Interviewer: The target is TreP: MKSKEFEERIKELGYEYNCDTQEIEDGIIVEYARTKEGQTLLCVTNSYEFDIDTAWGAFEGMELEKQDELFYLFYLYARTPIHERGLRINKKEVTNHEFSIDRD

The starting antibody Fv, numbered sequentially along each chain, is: VH: EVQLVESGGGLVQPGGSLRLSCVASGFRFGFSNMNWVRQAPGKGLEWLSYIAGWNGRIYYADSVKGRFTISRDNAKNSMYLQMNSLRAEDTAVYYCVRYLRGDPSGSPTFGLYSWGQGTLVTVSS VL: DIVMTQSPLSLPVTPGEPASISCRSSQSVYRYGLNLLDWYLQKPGQSPQLLIYLASNRASGVPDRFSGSGSGTDFTLKISRVEAEDVGVYYCMQASRGFTFGQGTRLEIK

Designer: All structures and outcomes here are computed predictions, untested by experiment.

Interviewer: Does heavy L100S improve binding over the starting design?

Designer: Yes, predicted binding improves, and this variant becomes the reference for comparison. The leucine in CDR-H3 rests against target G57 and E60, whereas serine hydrogen-bonds to E60. A small hydroxyl probably suits that carboxylate better than a hydrocarbon does.

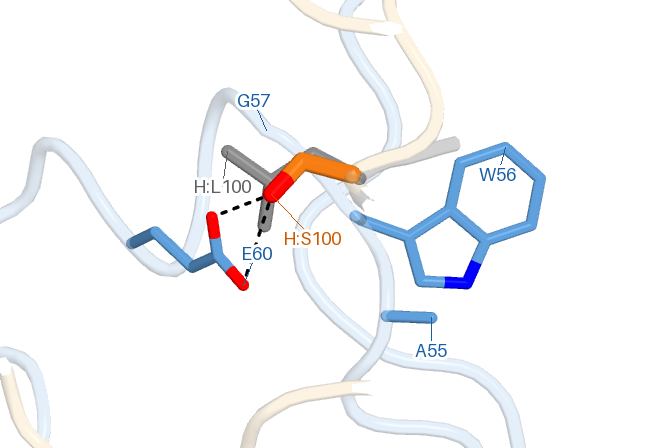
Heavy L100S, with the old side chain gray, the new one orange, and target A55, W56, G57 and E60 blue. Only one of the repeated predictions is pictured each time, with dashes for its possible hydrogen bonds; the discussion ignores those that don't recur across predictions.

Interviewer: Does heavy P108I leave binding better or worse than the reference?

Designer: Worse, by prediction. This CDR-H3 proline has no consistent target contact. Isoleucine reaches target G57 and A58, but the binder shifts and light Y32 loses its hydrogen bond to target D53. Proline's rigid ring may help shape the loop.

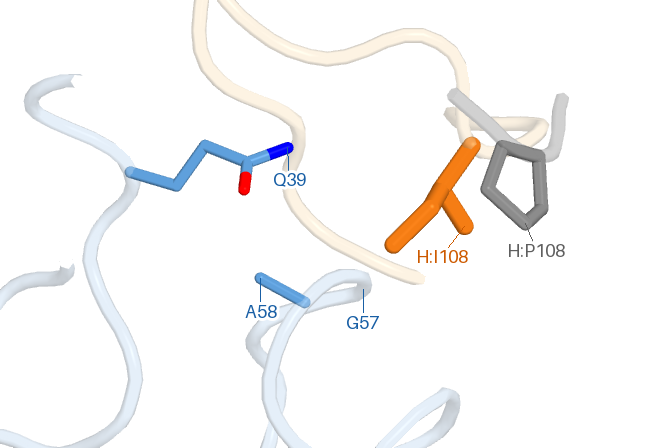
Heavy P108I with target Q39, G57 and A58.

Interviewer: With heavy F31V+N33K+D103Q, would the complex be more or less stable?

Designer: Far less stable, as modelled. In the reference, heavy F31 in CDR-H1 nestles among target T54, F59, Q67 and F71, heavy N33 grazes target A55, and heavy D103 meets target Q39. The variant cannot be placed reliably. Losing the aromatic ring is a plausible cause, but no substitution is isolated.

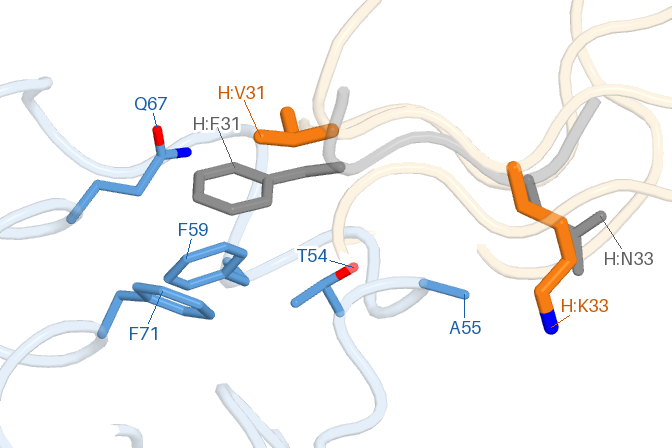
Heavy F31V+N33K overlaid on the reference pose, with target T54, A55, F59, Q67 and F71.

Interviewer: Is binding improved by heavy R57W?

Designer: No, predicted binding declines. The CDR-H2 arginine lies against target Y48 and forms a salt bridge with target D51. Tryptophan keeps both partners but offers D51 only a neutral hydrogen bond, suggesting that the positive charge matters.

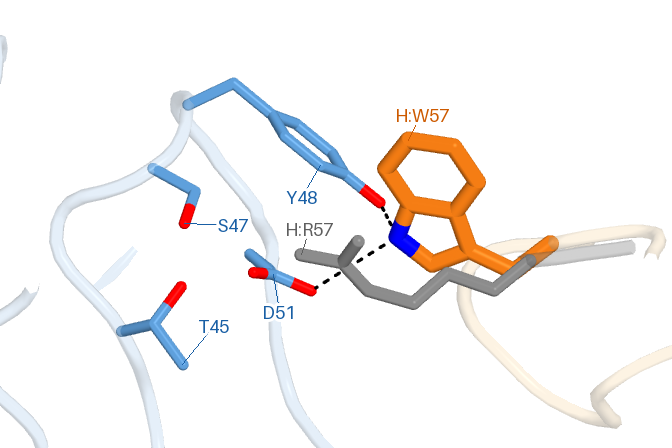
Heavy R57W with target T45, S47, Y48 and D51.

Interviewer: Tell me whether heavy S100N binds better or worse than the reference.

Designer: Worse, in the prediction. Serine's hydrogen bond to target E60 disappears, and asparagine finds no lasting partner. The binder moves, and heavy R101 stops packing against target A55. Polarity alone seems insufficient here, and serine's shorter reach may be what fits.

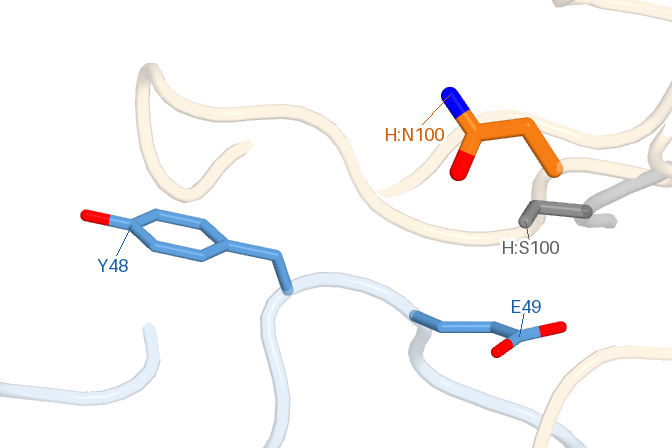
Heavy S100N with target Y48 and E49, the reference overlaid on the variant's pose.

Interviewer: Would heavy S32E make the complex more or less stable?

Designer: Much less stable, as computed. This CDR-H1 serine just brushes target E60, so glutamate would bring two negative charges together. Repulsion is a reasonable inference, though the variant yields no dependable pose to inspect.

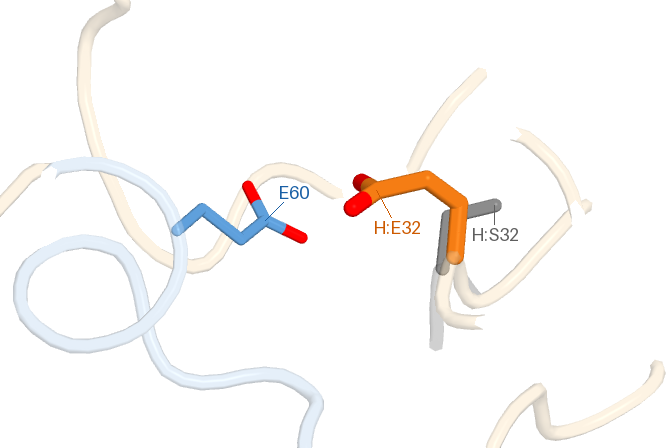
Heavy S32E overlaid on the reference pose, with target E60.

Interviewer: Does light Y30T improve on the reference?

Designer: No, predicted binding falls sharply. The CDR-L1 tyrosine leans on target E23, and with threonine the binder's placement becomes uncertain. The short, branched side chain probably cannot replace the ring's reach and broad surface.

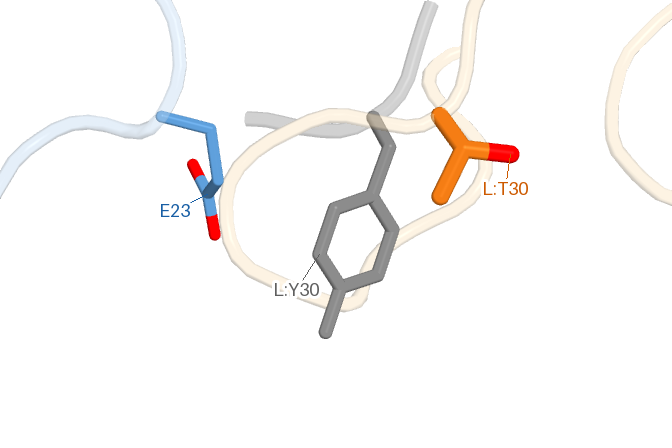
Light Y30T overlaid on the reference pose, with target E23.

Interviewer: Is binding better or worse with heavy F31K+R57L+S105K?

Designer: It is predicted to be far worse, and no trustworthy pose emerges. The substitutions remove heavy F31's ring from beside target F59 and F71, heavy R57's charge from target D51, and heavy S105 from against target Q39. Burying lysine among aromatics could be costly, but the effects cannot be separated.

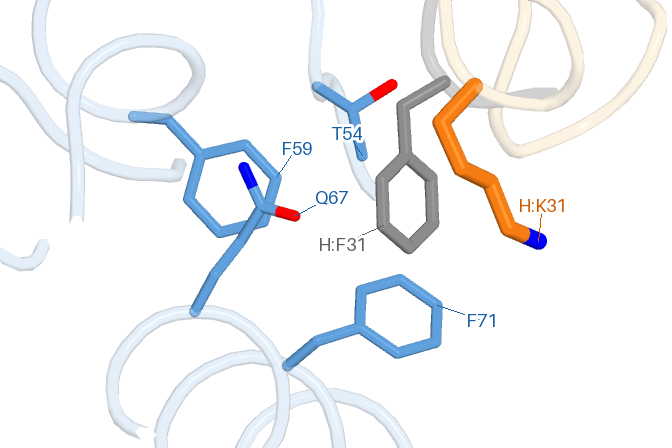
Heavy F31K overlaid on the reference pose, with target T54, F59, Q67 and F71.

Interviewer: If heavy W54F goes in, is the complex more or less stable?

Designer: More stable, as modelled, so this becomes the reference. The CDR-H2 tryptophan sits against target I52, F71 and Y75 and hydrogen-bonds to the backbone of target F50. Phenylalanine gives up that bond but packs against all of these residues. This hydrophobic patch seems to favor the smaller ring's fit over the hydrogen bond.

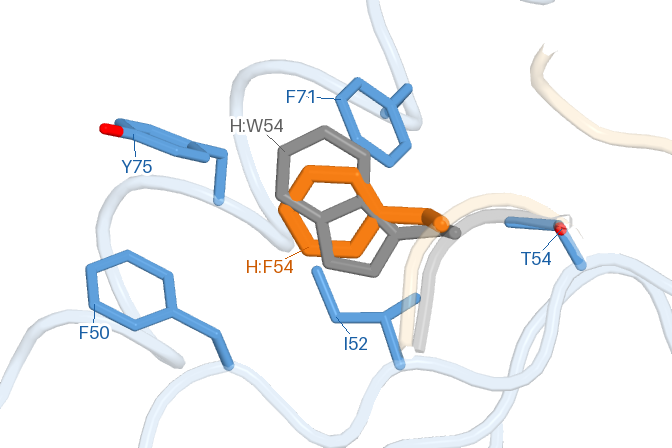
Heavy W54F with target F50, I52, T54, F71 and Y75.

Interviewer: Does heavy S105Y improve binding over that reference?

Designer: No, predicted binding declines steeply. The CDR-H3 serine only skims target E37 and Q39. With tyrosine, the binder adopts a different pose, and the ring lies against target H83. The extra bulk may be hard to accommodate in this particular sequence.

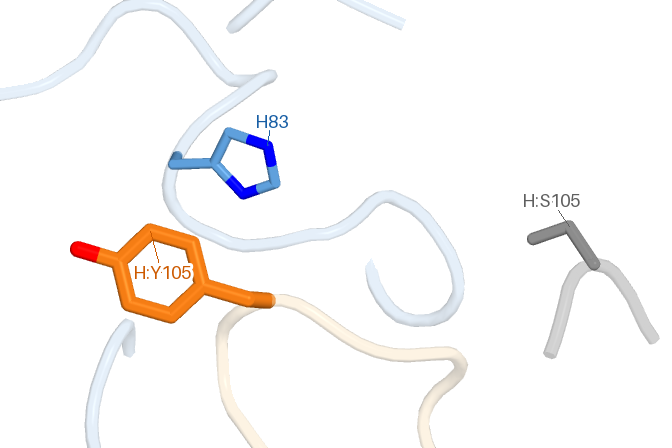
Heavy S105Y with target H83, the reference overlaid on the variant's pose.

Interviewer: With heavy F54 now present, does heavy P108I leave binding better or worse?

Designer: Far worse, by prediction. Isoleucine makes glancing contact with target G57 and A58, where proline has no steady partner. Heavy D103 gains a hydrogen bond to target T40's backbone, while light R97 loses contact with target I24. These small changes do not explain so large a drop.

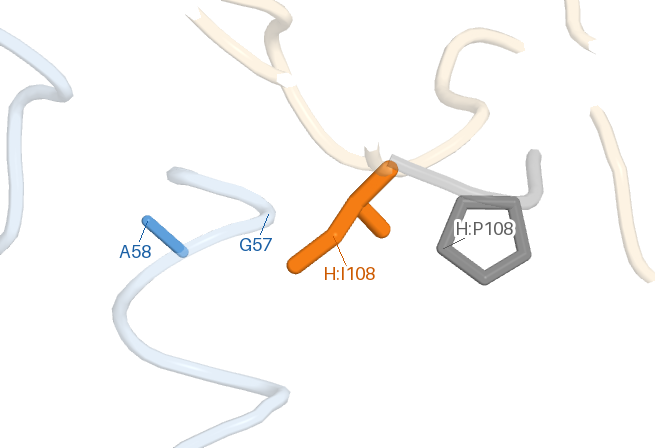
Heavy P108I with target G57 and A58.

Interviewer: Would light Y32W give a more or less stable complex?

Designer: Less stable, as computed. The CDR-L1 tyrosine contacts target Q22, Y32 and W56 and hydrogen-bonds to target D53. Tryptophan packs against target Q22, V30 and W56 and makes backbone hydrogen bonds to target Q22 and Y32, but loses the D53 bond. That missing hydroxyl may matter, though contacts also change elsewhere, including a lost hydrogen bond between heavy Y113 and target E60.

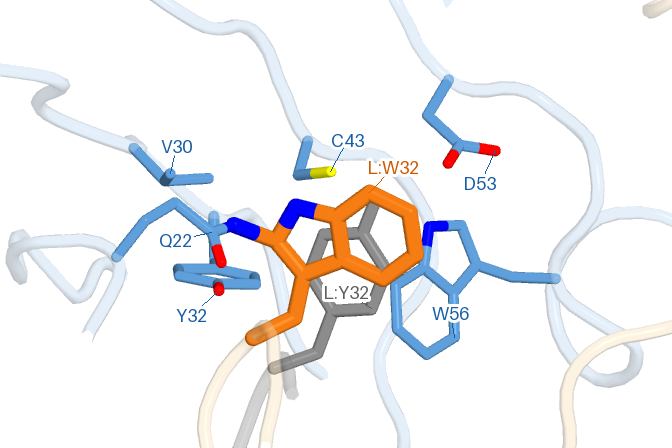
Light Y32W with target Q22, V30, Y32, C43, D53 and W56.

Interviewer: Does heavy R98K bind better than the reference?

Designer: Yes, predicted binding improves, and the substitution is carried forward. Both residues form a salt bridge from CDR-H3 to target E60. Elsewhere, light R97 gains a salt bridge to target E23, light R31 meets target Q22, and heavy D103 hydrogen-bonds to target T40. Heavy N55 loses its packing against target D51 and I52, and heavy Y113 its bond to target E60. The slimmer lysine may let the interface settle differently while preserving the charge pair.

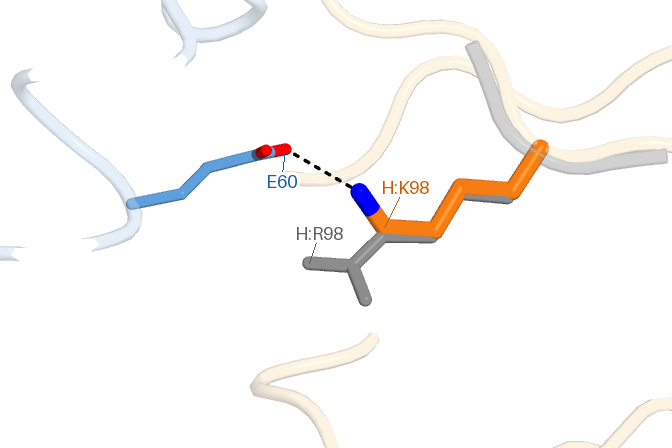
Heavy R98K with target E60.

Interviewer: Tell me whether heavy F31Y+N33L+S105Y leaves binding better or worse.

Designer: Better, in the prediction, making this the reference. Heavy Y31 keeps phenylalanine's packing and its backbone hydrogen bond to target T54. Heavy L33 turns a faint touch on target A55 into hydrophobic packing, and heavy Y105 lies against target E37 and G38, where serine only grazes target Q39. Heavy N55 regains its packing and heavy R28 reaches target L64, although heavy D103 loses its bond to target T40.

Fuller packing may explain the gain, but no single substitution can take the credit. Since heavy S105Y alone fares badly in an earlier reference, its effect may depend on the surrounding sequence.

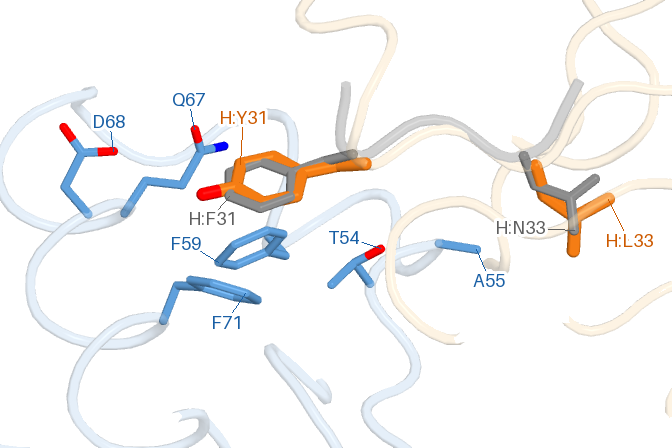
Heavy F31Y+N33L with target T54, A55, F59, Q67, D68 and F71.

Interviewer: With heavy R28K, would the complex be more or less stable?

Designer: Far less stable, as modelled. The CDR-H1 arginine engages a target helix, resting on L64, hydrogen-bonding to Q67 and forming a salt bridge with D68. Lysine instead lies by target I28 and S47 in a shifted pose, and light R97 loses its bridge to target E23. Arginine's broad guanidinium group can probably hold neighboring partners together in a way lysine cannot.

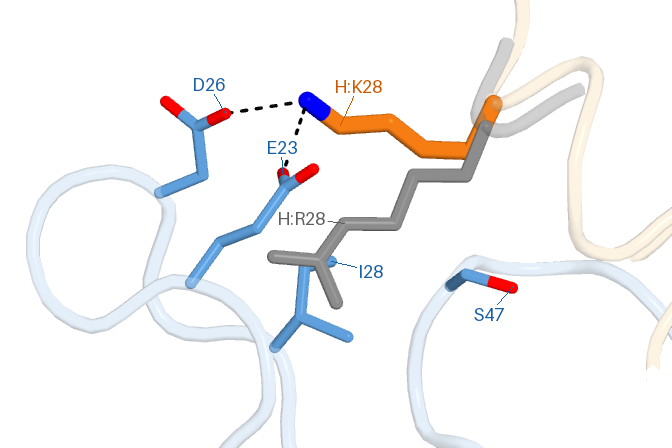
Heavy R28K with target E23, D26, I28 and S47, the reference overlaid on the variant's pose.

Interviewer: Does heavy R28K+P108I with light S28V improve binding?

Designer: No, predicted binding declines greatly. The pose shifts, with heavy K28 pairing with target D26 instead of D68, and heavy I108 meeting target F50. Heavy N55 loses its hydrogen bonds to target D51 and I52. Light position 28 has no consistent contact before or after. Both heavy substitutions are unfavorable separately, so the valine's effect remains unknown.

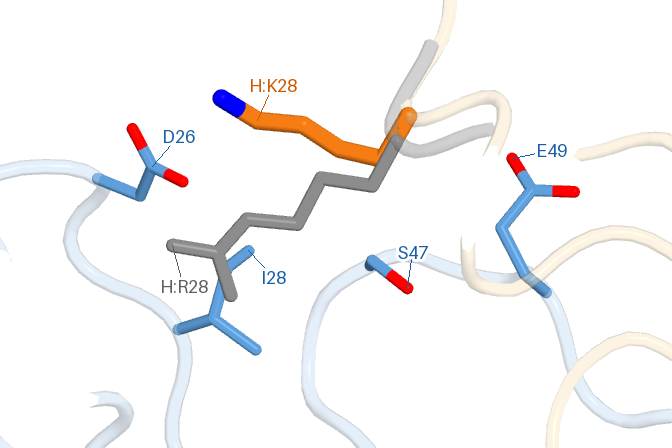
Heavy R28K with target D26, I28, S47 and E49, the reference overlaid on the variant's pose.

Interviewer: Which design is best overall?

Designer: The one carrying heavy F31Y+N33L+W54F+R98K+L100S+S105Y, which is predicted to bind far better than the start, with a confidently modelled interface: VH: EVQLVESGGGLVQPGGSLRLSCVASGFRFGYSLMNWVRQAPGKGLEWLSYIAGFNGRIYYADSVKGRFTISRDNAKNSMYLQMNSLRAEDTAVYYCVKYSRGDPYGSPTFGLYSWGQGTLVTVSS VL: DIVMTQSPLSLPVTPGEPASISCRSSQSVYRYGLNLLDWYLQKPGQSPQLLIYLASNRASGVPDRFSGSGSGTDFTLKISRVEAEDVGVYYCMQASRGFTFGQGTRLEIK

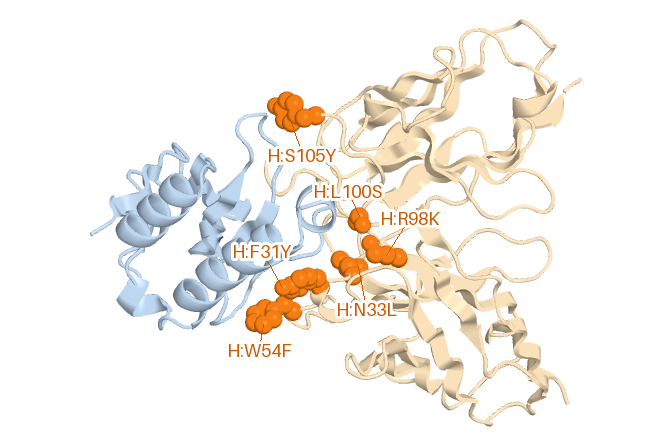
The whole final complex, with the target pale blue, the binder pale orange and the substituted side chains as orange spheres.

Interviewer: What does this target want from a binder?

Designer: The predictions favor aromatic rings at heavy 31 and 54 against the hydrophobic surface around target F71, with phenylalanine preferred to tryptophan at 54. Around these, they favor positive partners for the target's acids: heavy R28 for D68, heavy R57 for D51, heavy K98 for E60, heavy R101 for D53 and light R97 for E23. Target E60 also suits a small hydrogen-bond donor, serine, at heavy 100. Tyrosines are favored at light 30 and 32, while heavy Y31, L33 and Y105 are supported only as a group.

They disfavor an acid at heavy 32, losing the charge at heavy 57, and isoleucine in place of heavy P108, even though that proline makes no steady contact. Matching charge is not always enough, either: lysine is favored over arginine at heavy 98 but strongly disfavored at heavy 28.